The target is a DUF4440 domain-containing protein from Actinomycetes.

Target sequence: MSNASEETPAAPTDPAALLPLFERAFNNRDLDQLERLYEPDALLILAPGTVLTGDERRSRSREEQHFLPIKVAVRHQYVTGDIALVINDYVHEGTGPDGTPLRIEGTAVDVLRRGADGAWRCVISNPAGLGTAGPTAP

Starting minibinder sequence: SKTAVEALEDFVEALRKIYEEVKRRKAKAGGEEAAELEEVLRELEAALRNAIEVLEAQKRIEAQ

Structure prediction before any mutation:
Amino acid sequence: MSNASEETPAAPTDPAALLPLFERAFNNRDLDQLERLYEPDALLILAPGTVLTGDERRSRSREEQHFLPIKVAVRHQYVTGDIALVINDYVHEGTGPDGTPLRIEGTAVDVLRRGADGAWRCVISNPAGLGTAGPTAP
Amino acid sequence: SKTAVEALEDFVEALRKIYEEVKRRKAKAGGEEAAELEEVLRELEAALRNAIEVLEAQKRIEAQ
Repeated sequence: MSNASEETPAAPTDPAALLPLFERAFNNRDLDQLERLYEPDALLILAPGTVLTGDERRSRSREEQHFLPIKVAVRHQYVTGDIALVINDYVHEGTGPDGTPLRIEGTAVDVLRRGADGAWRCVISNPAGLGTAGPTAP
Repeated sequence: SKTAVEALEDFVEALRKIYEEVKRRKAKAGGEEAAELEEVLRELEAALRNAIEVLEAQKRIEAQ
């Protein structure tokens, strides 16, 4: 991991470091660092029938700069060879336009891949990857 | 893979491989570790069902 006081960090050589780096880059609105954490052809699965890649996924990253800050907690990480499967809980939380608390949460199923340069990048981002709602509001 | 369908097929295959590896680990594990891996297997099954649904929807789109 790069020195935080210098340059945008490169993609990590430890797959466990990817989501912490994503969280920091997301909350700092650092689009350049965010993109270094994805393979260029990575998929973002928003729903069955709604899968973004390439420029569409990059455009979605720009739109996400309007989202509330994220917190990400790894529930399970499983590494086999150059592939890592990460099941993680995420929360966007803050205050909406009318002063009302907002909380958006879910459980993602992501796939990371180690490239020839030894760095791990996301190849599949699937924010609704367990297929059902996260913790239920009453 | 160049298409979304091909990438999603790879995703489903990766999930299947990880599921089988976790299943093998559980078969060798005892006690508390076996219980933890059983929970992981249930989540992997849910993830696999979602990934297959995503793949099948994408196939319908790309067949049009």

All structures and outcomes here are computed predictions, and real binding may differ.

## Trial 1: A4K

On the binder's first helix, A4, which only grazed target L43, became lysine. The modelled interaction got stronger, and A4K was carried forward. The lysine lay against target V51 and T53 and hydrogen-bonded to the V51 backbone, so its length probably recruited surface that alanine could not reach.

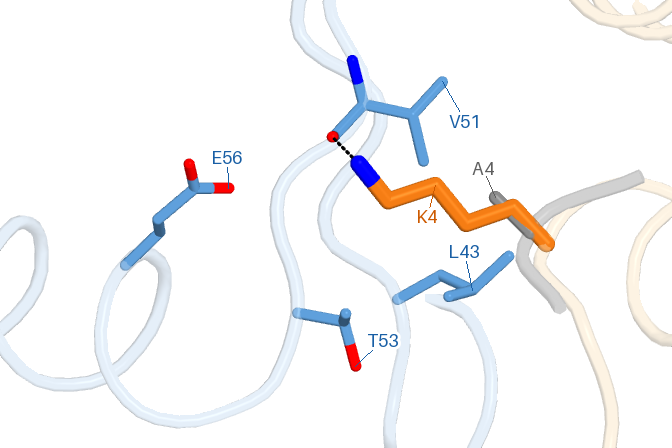
A4K beside target L43, V51, T53 and E56, with the old side chain gray, the new one orange and target residues blue. The close-ups each come from a single predicted structure, whose polar contacts are dashed; the text counts only contacts that most of the models share.

## Trial 2: F11L and E53A

F11L replaced a first-helix ring seated on the target's strand residues I45, V111 and I124, while E53A shortened a second-helix residue resting on target P48. Predicted affinity fell sharply below that of the A4K design. L11 held only I124, and A53 scarcely reached P48. Leucine may be too small to span the hydrophobic patch, though this trial alone could not separate the substitutions.

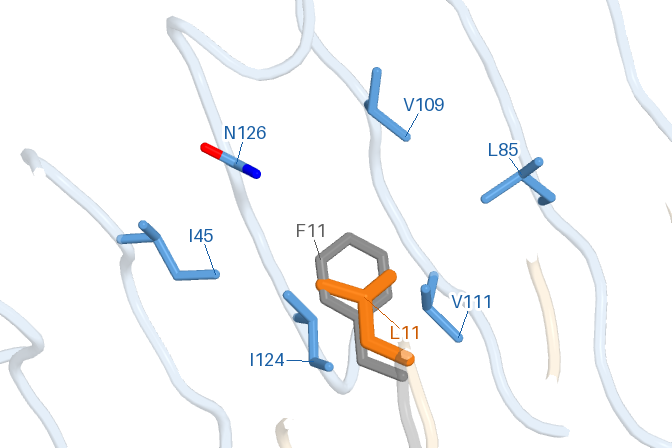
F11L among target I45, V109, V111 and I124.

## Trial 3: L15I and E53A

E53A, beside target P48, was next paired with L15I, at a first-helix position touching target L85. Predicted affinity hardly moved, and neither was kept. I15 still met L85, while A53 again nearly lost P48. That contact therefore looked dispensable, pointing to F11L as the likely cause of the previous loss.

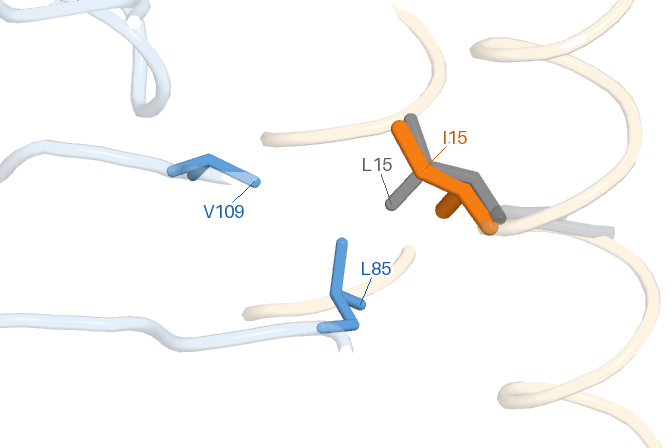
L15I next to target L85 and V109.

## Trial 4: E43F

On the second helix, E43F removed a glutamate that formed a salt bridge with target R75 and a hydrogen bond with H76. The variant was expected to be a weaker binder and was dropped. The ring lay against target R75, H76, I87 and L130, while binder L15 lost target L85. The added nonpolar contact apparently could not repay the lost charge pairing.

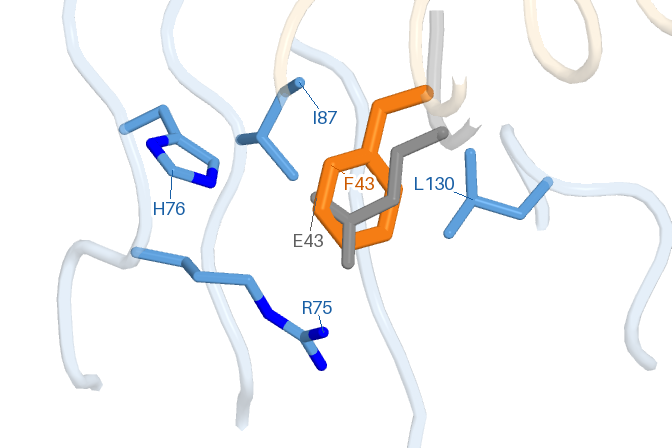
E43F with target R75, H76, I87 and L130.

## Trial 5: K2I and A7G

K2I changed a loop residue with no stable target contact, and A7G removed a first-helix methyl group from against target L43. The modelled interaction became far weaker, so both were discarded. The binder could not be placed reliably, leaving no contacts to interpret. Glycine may have cost both packing and helix stability, but K2I could also have contributed.

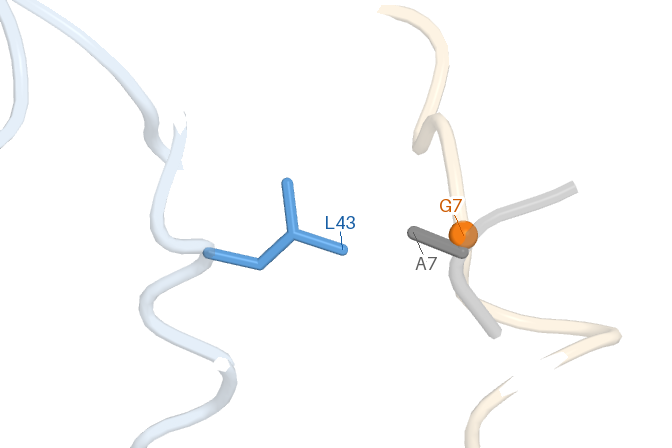
A7G opposite target L43.

## Trial 6: L8K

Lysine replaced the first helix's L8, which rested on target L43 and I45. Predicted affinity fell steeply, and leucine stayed. No dependable binding arrangement emerged, plausibly because a charge is costly to bury against two hydrophobic side chains.

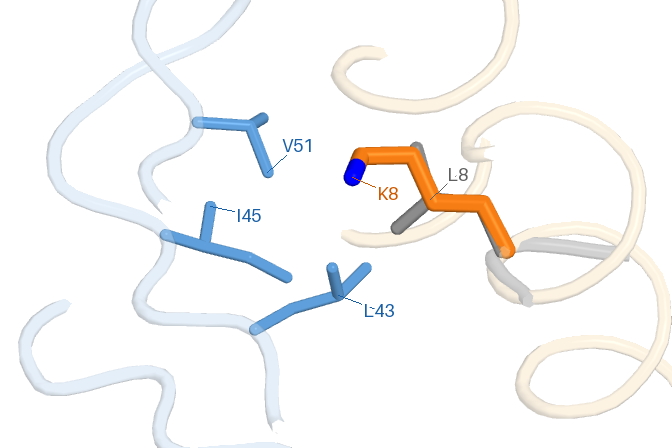
L8K overlaid on the earlier design's pose, near target L43, I45 and V51.

## Trial 7: S1R and F11T

S1R altered the binder's first residue, which brushed target D41, and F11T took the ring off target I45, V111 and I124. This pair was expected to give a much weaker binder than the A4K design. R1 still only brushed D41, and T11 reached just I124. Binder L8 also lost target I45, and binder N50 its hydrogen bond to the target's A128 backbone. As with leucine, too little bulk at position 11 seemed the likelier explanation.

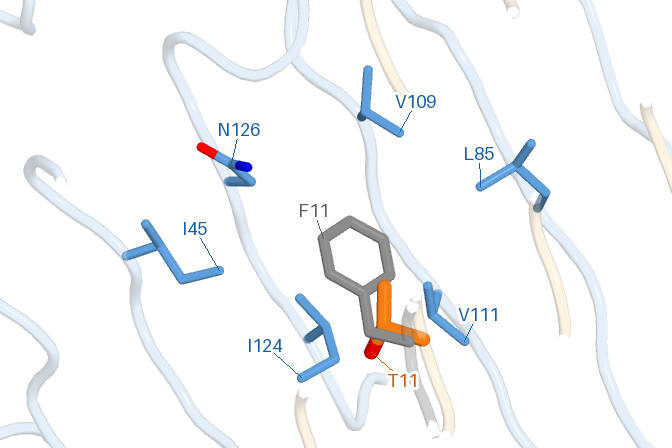
F11T facing target I45, V109, V111 and I124.

## Trial 8: L8E

L8E put a carboxylate where leucine had covered target L43 and I45. The modelled interaction weakened greatly, and the substitution was rejected. E8 made only glancing contact with target L43 and V51, and binder K4 lost its packing against V51. With both charges faring badly, this site appeared to need a nonpolar side chain.

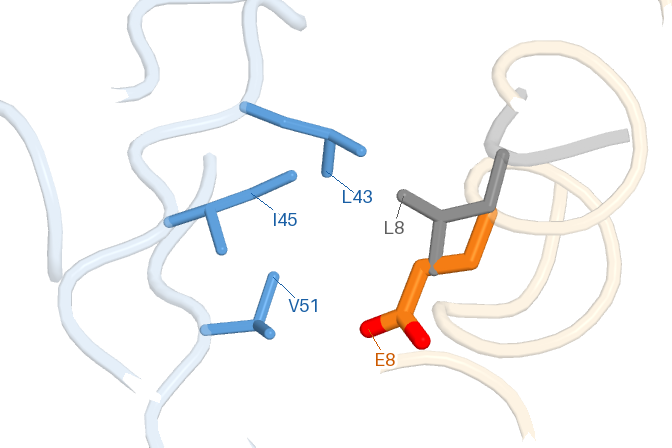
L8E alongside target L43, I45 and V51.

## Trial 9: I18V and V22Y

Farther along the first helix, I18V trimmed a residue touching target Y78, T80 and L85, and V22Y enlarged one touching Y78. Predicted affinity was essentially unchanged, leaving the A4K variant as the best design so far. V18 kept Y78 and L85 but lost T80, and Y22 found no partner beyond Y78. This end may tolerate changes in size, or the two effects may have cancelled.

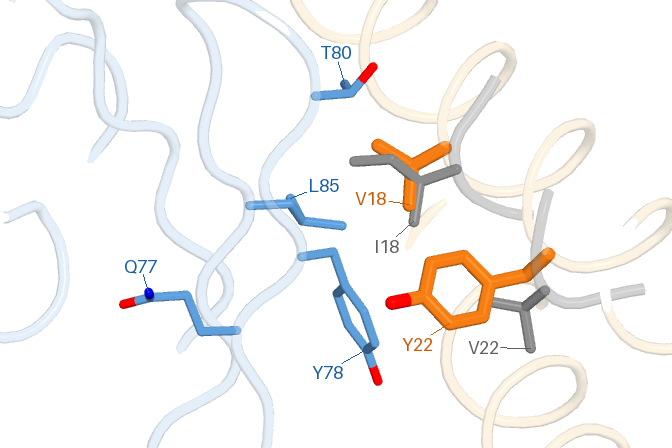
I18V and V22Y around target Y78, T80 and L85.

## Trial 10: A7I and A47L

Two binder alanines grew: A7I against target L43, and A47L, on the second helix, against target V109. A large fall in predicted affinity followed, and both alanines stayed. I7 added target I124, and L47 added I87 and L130. However, binder L8 and F11 both lost target I45, and binder N50 lost its hydrogen bond to target N126. The extra bulk may have shifted the helices off their original seat.

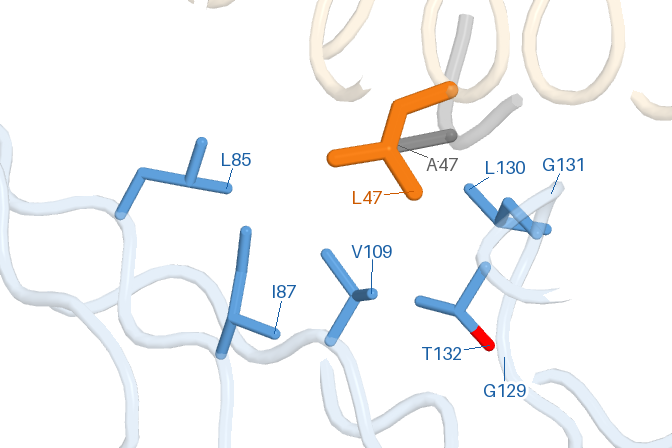
A47L amid target I87, V109 and L130.

## Trial 11: A47L and A57F

A47L, over target V109, was then combined with A57F, farther along the second helix against target P48. The modelled interaction was much weaker than that of the best design so far. L47 still met V109 and F57 added target G49, but hydrogen bonds vanished from binder E43 to target H76 and from binder N50 to target N126 and A128. Both A47L variants lost the N126 bond, suggesting little room at position 47, although that substitution was never tested alone.

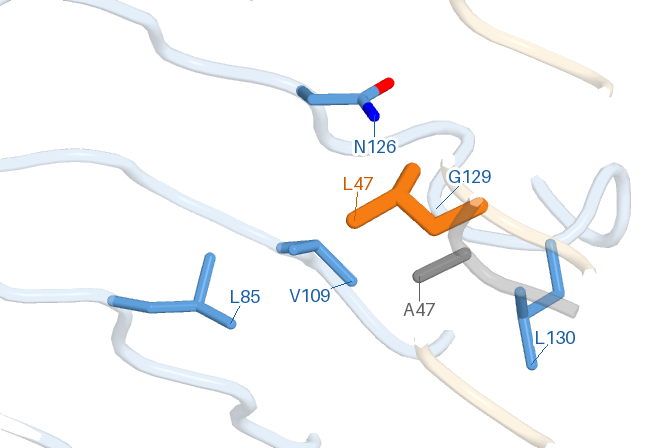
A47L near target V109, N126 and L130.

## Trial 12: F11Y and N50Q

F11Y added a hydroxyl to the ring covering target I45, V111 and I124. N50Q lengthened a second-helix amide that touched target G129 and hydrogen-bonded to N126 and the A128 backbone. Predicted affinity rose, and both joined A4K in the best design so far. Y11 preserved the ring's contacts, also met target V109 and hydrogen-bonded to N126. Q50 kept the asparagine's partners and reached target G131. Either or both may have helped, since each extended the interface without giving anything up.

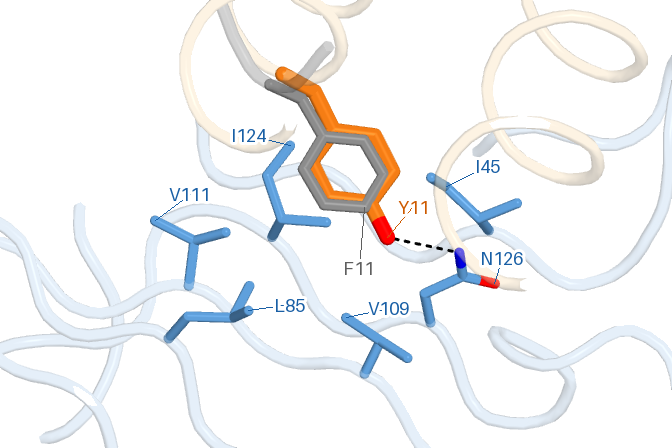
F11Y with target I45, V109, V111, I124 and N126.

## Trial 13: L8F

L8F placed an aromatic ring at the binder position resting on target L43 and I45. The result was expected to be a far weaker binder, and it was set aside. F8 retained only I45, and binder E21 lost a hydrogen bond to target T80. Hydrophobicity alone seemed insufficient here, with leucine's size and branched shape probably mattering too.

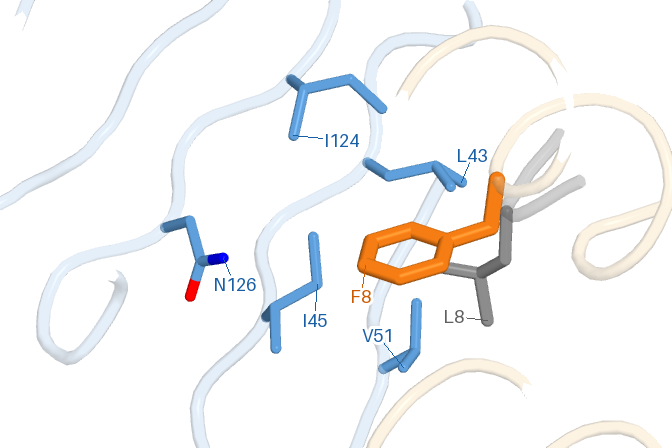
L8F beside target L43, I45 and V51.

## Trial 14: K4H and I18K

K4H replaced the lysine that touched target V51 and T53, bonded to the V51 backbone and, in this design, formed a salt bridge with target E56. I18K introduced a charge where isoleucine met target Y78, T80 and L85. Predicted affinity dropped heavily, and neither was retained. Without a trustworthy placement of the binder, contacts could not explain the result. Losing lysine's reach and charge at position 4 and burying a charge at 18 were both plausible causes.

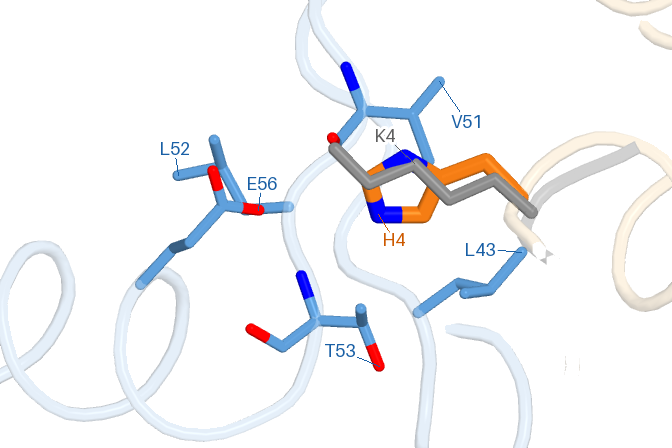
K4H superimposed on the earlier design's pose, with target V51, T53 and E56.

## Trial 15: V40Q and E43D

On the second helix, V40Q replaced a valine against target H76, and E43D shortened the acid paired with target R75 and hydrogen-bonded to H76. The modelled interaction strengthened, and both were carried forward. Q40 kept H76 and added packing and a hydrogen bond with target Y78, while D43 kept the salt bridge but gave up the H76 bond. Binder L44 and A46 gained target Y78 and L130, respectively. Neither substitution was isolated, but comparison with E43F suggested that the salt bridge mattered more than the H76 bond.

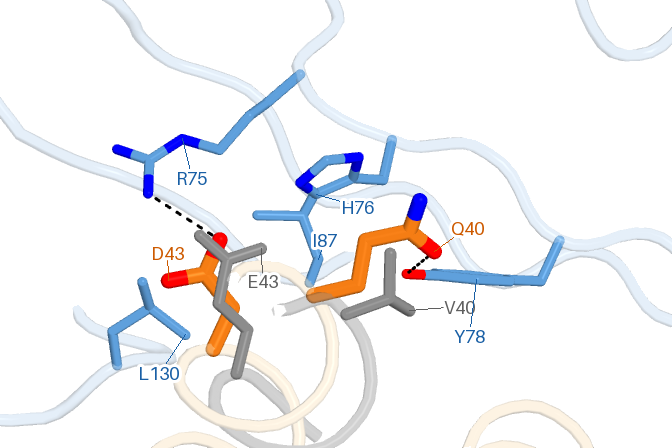
V40Q and E43D opposite target R75, H76 and Y78.

## Trial 16: L15F and L44V

L15F enlarged the first-helix leucine on target L85, and L44V shortened the second-helix leucine on target Y78. Predicted affinity fell, so both leucines remained. F15 added target V109 and V44 still touched Y78, but binder L8, Y11 and Q40 lost packing against target I45, V109 and Y78, respectively. Redistributing bulk between the helices may have unsettled the surrounding fit.

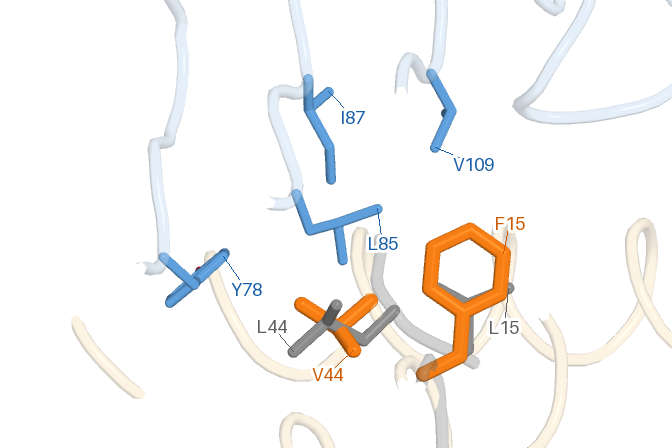
L15F and L44V among target Y78, L85 and V109.

## The best design and what the predictions favor

The best design overall came from trial 15 and carried A4K, F11Y, V40Q, E43D and N50Q. It was expected to be a much stronger binder than the start, and its interface was predicted with confidence.

Final sequence: SKTKVEALEDYVEALRKIYEEVKRRKAKAGGEEAAELEEQLRDLEAALRQAIEVLEAQKRIEAQ

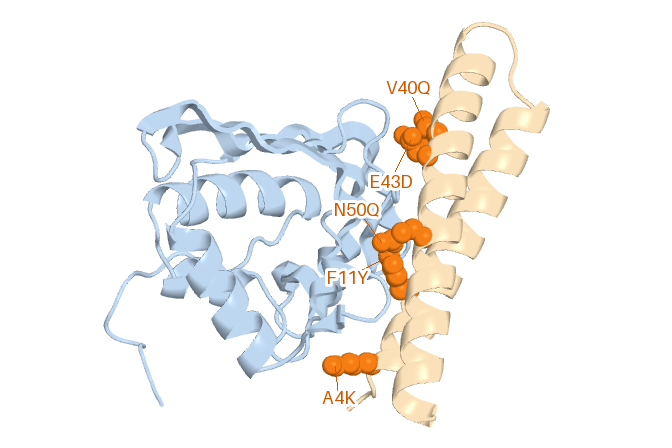
The whole final complex, with the target pale blue, the binder pale orange and side chains that differ from the start as orange spheres.

The predictions favor a closely fitted hydrophobic center on the target's strands. At binder position 8 that means leucine over target L43 and I45, and at 11 an aromatic ring over target I45, V111 and I124, with tyrosine also able to hydrogen-bond to N126. Alanine appears to suit binder positions 7 and 47, and aliphatic side chains 15 and 18, though that evidence comes from paired substitutions.

Around this center, they favor polar side chains with specific target partners: lysine at 4 for the V51 backbone, glutamine at 40 for Y78, an acid at 43 for R75, and an amide at 50 for N126 and the A128 backbone. They disfavor a charge or phenylalanine at 8, smaller residues at 11 and loss of the acid at 43, and probably also extra bulk at 47, where new contacts came at the expense of established hydrogen bonds.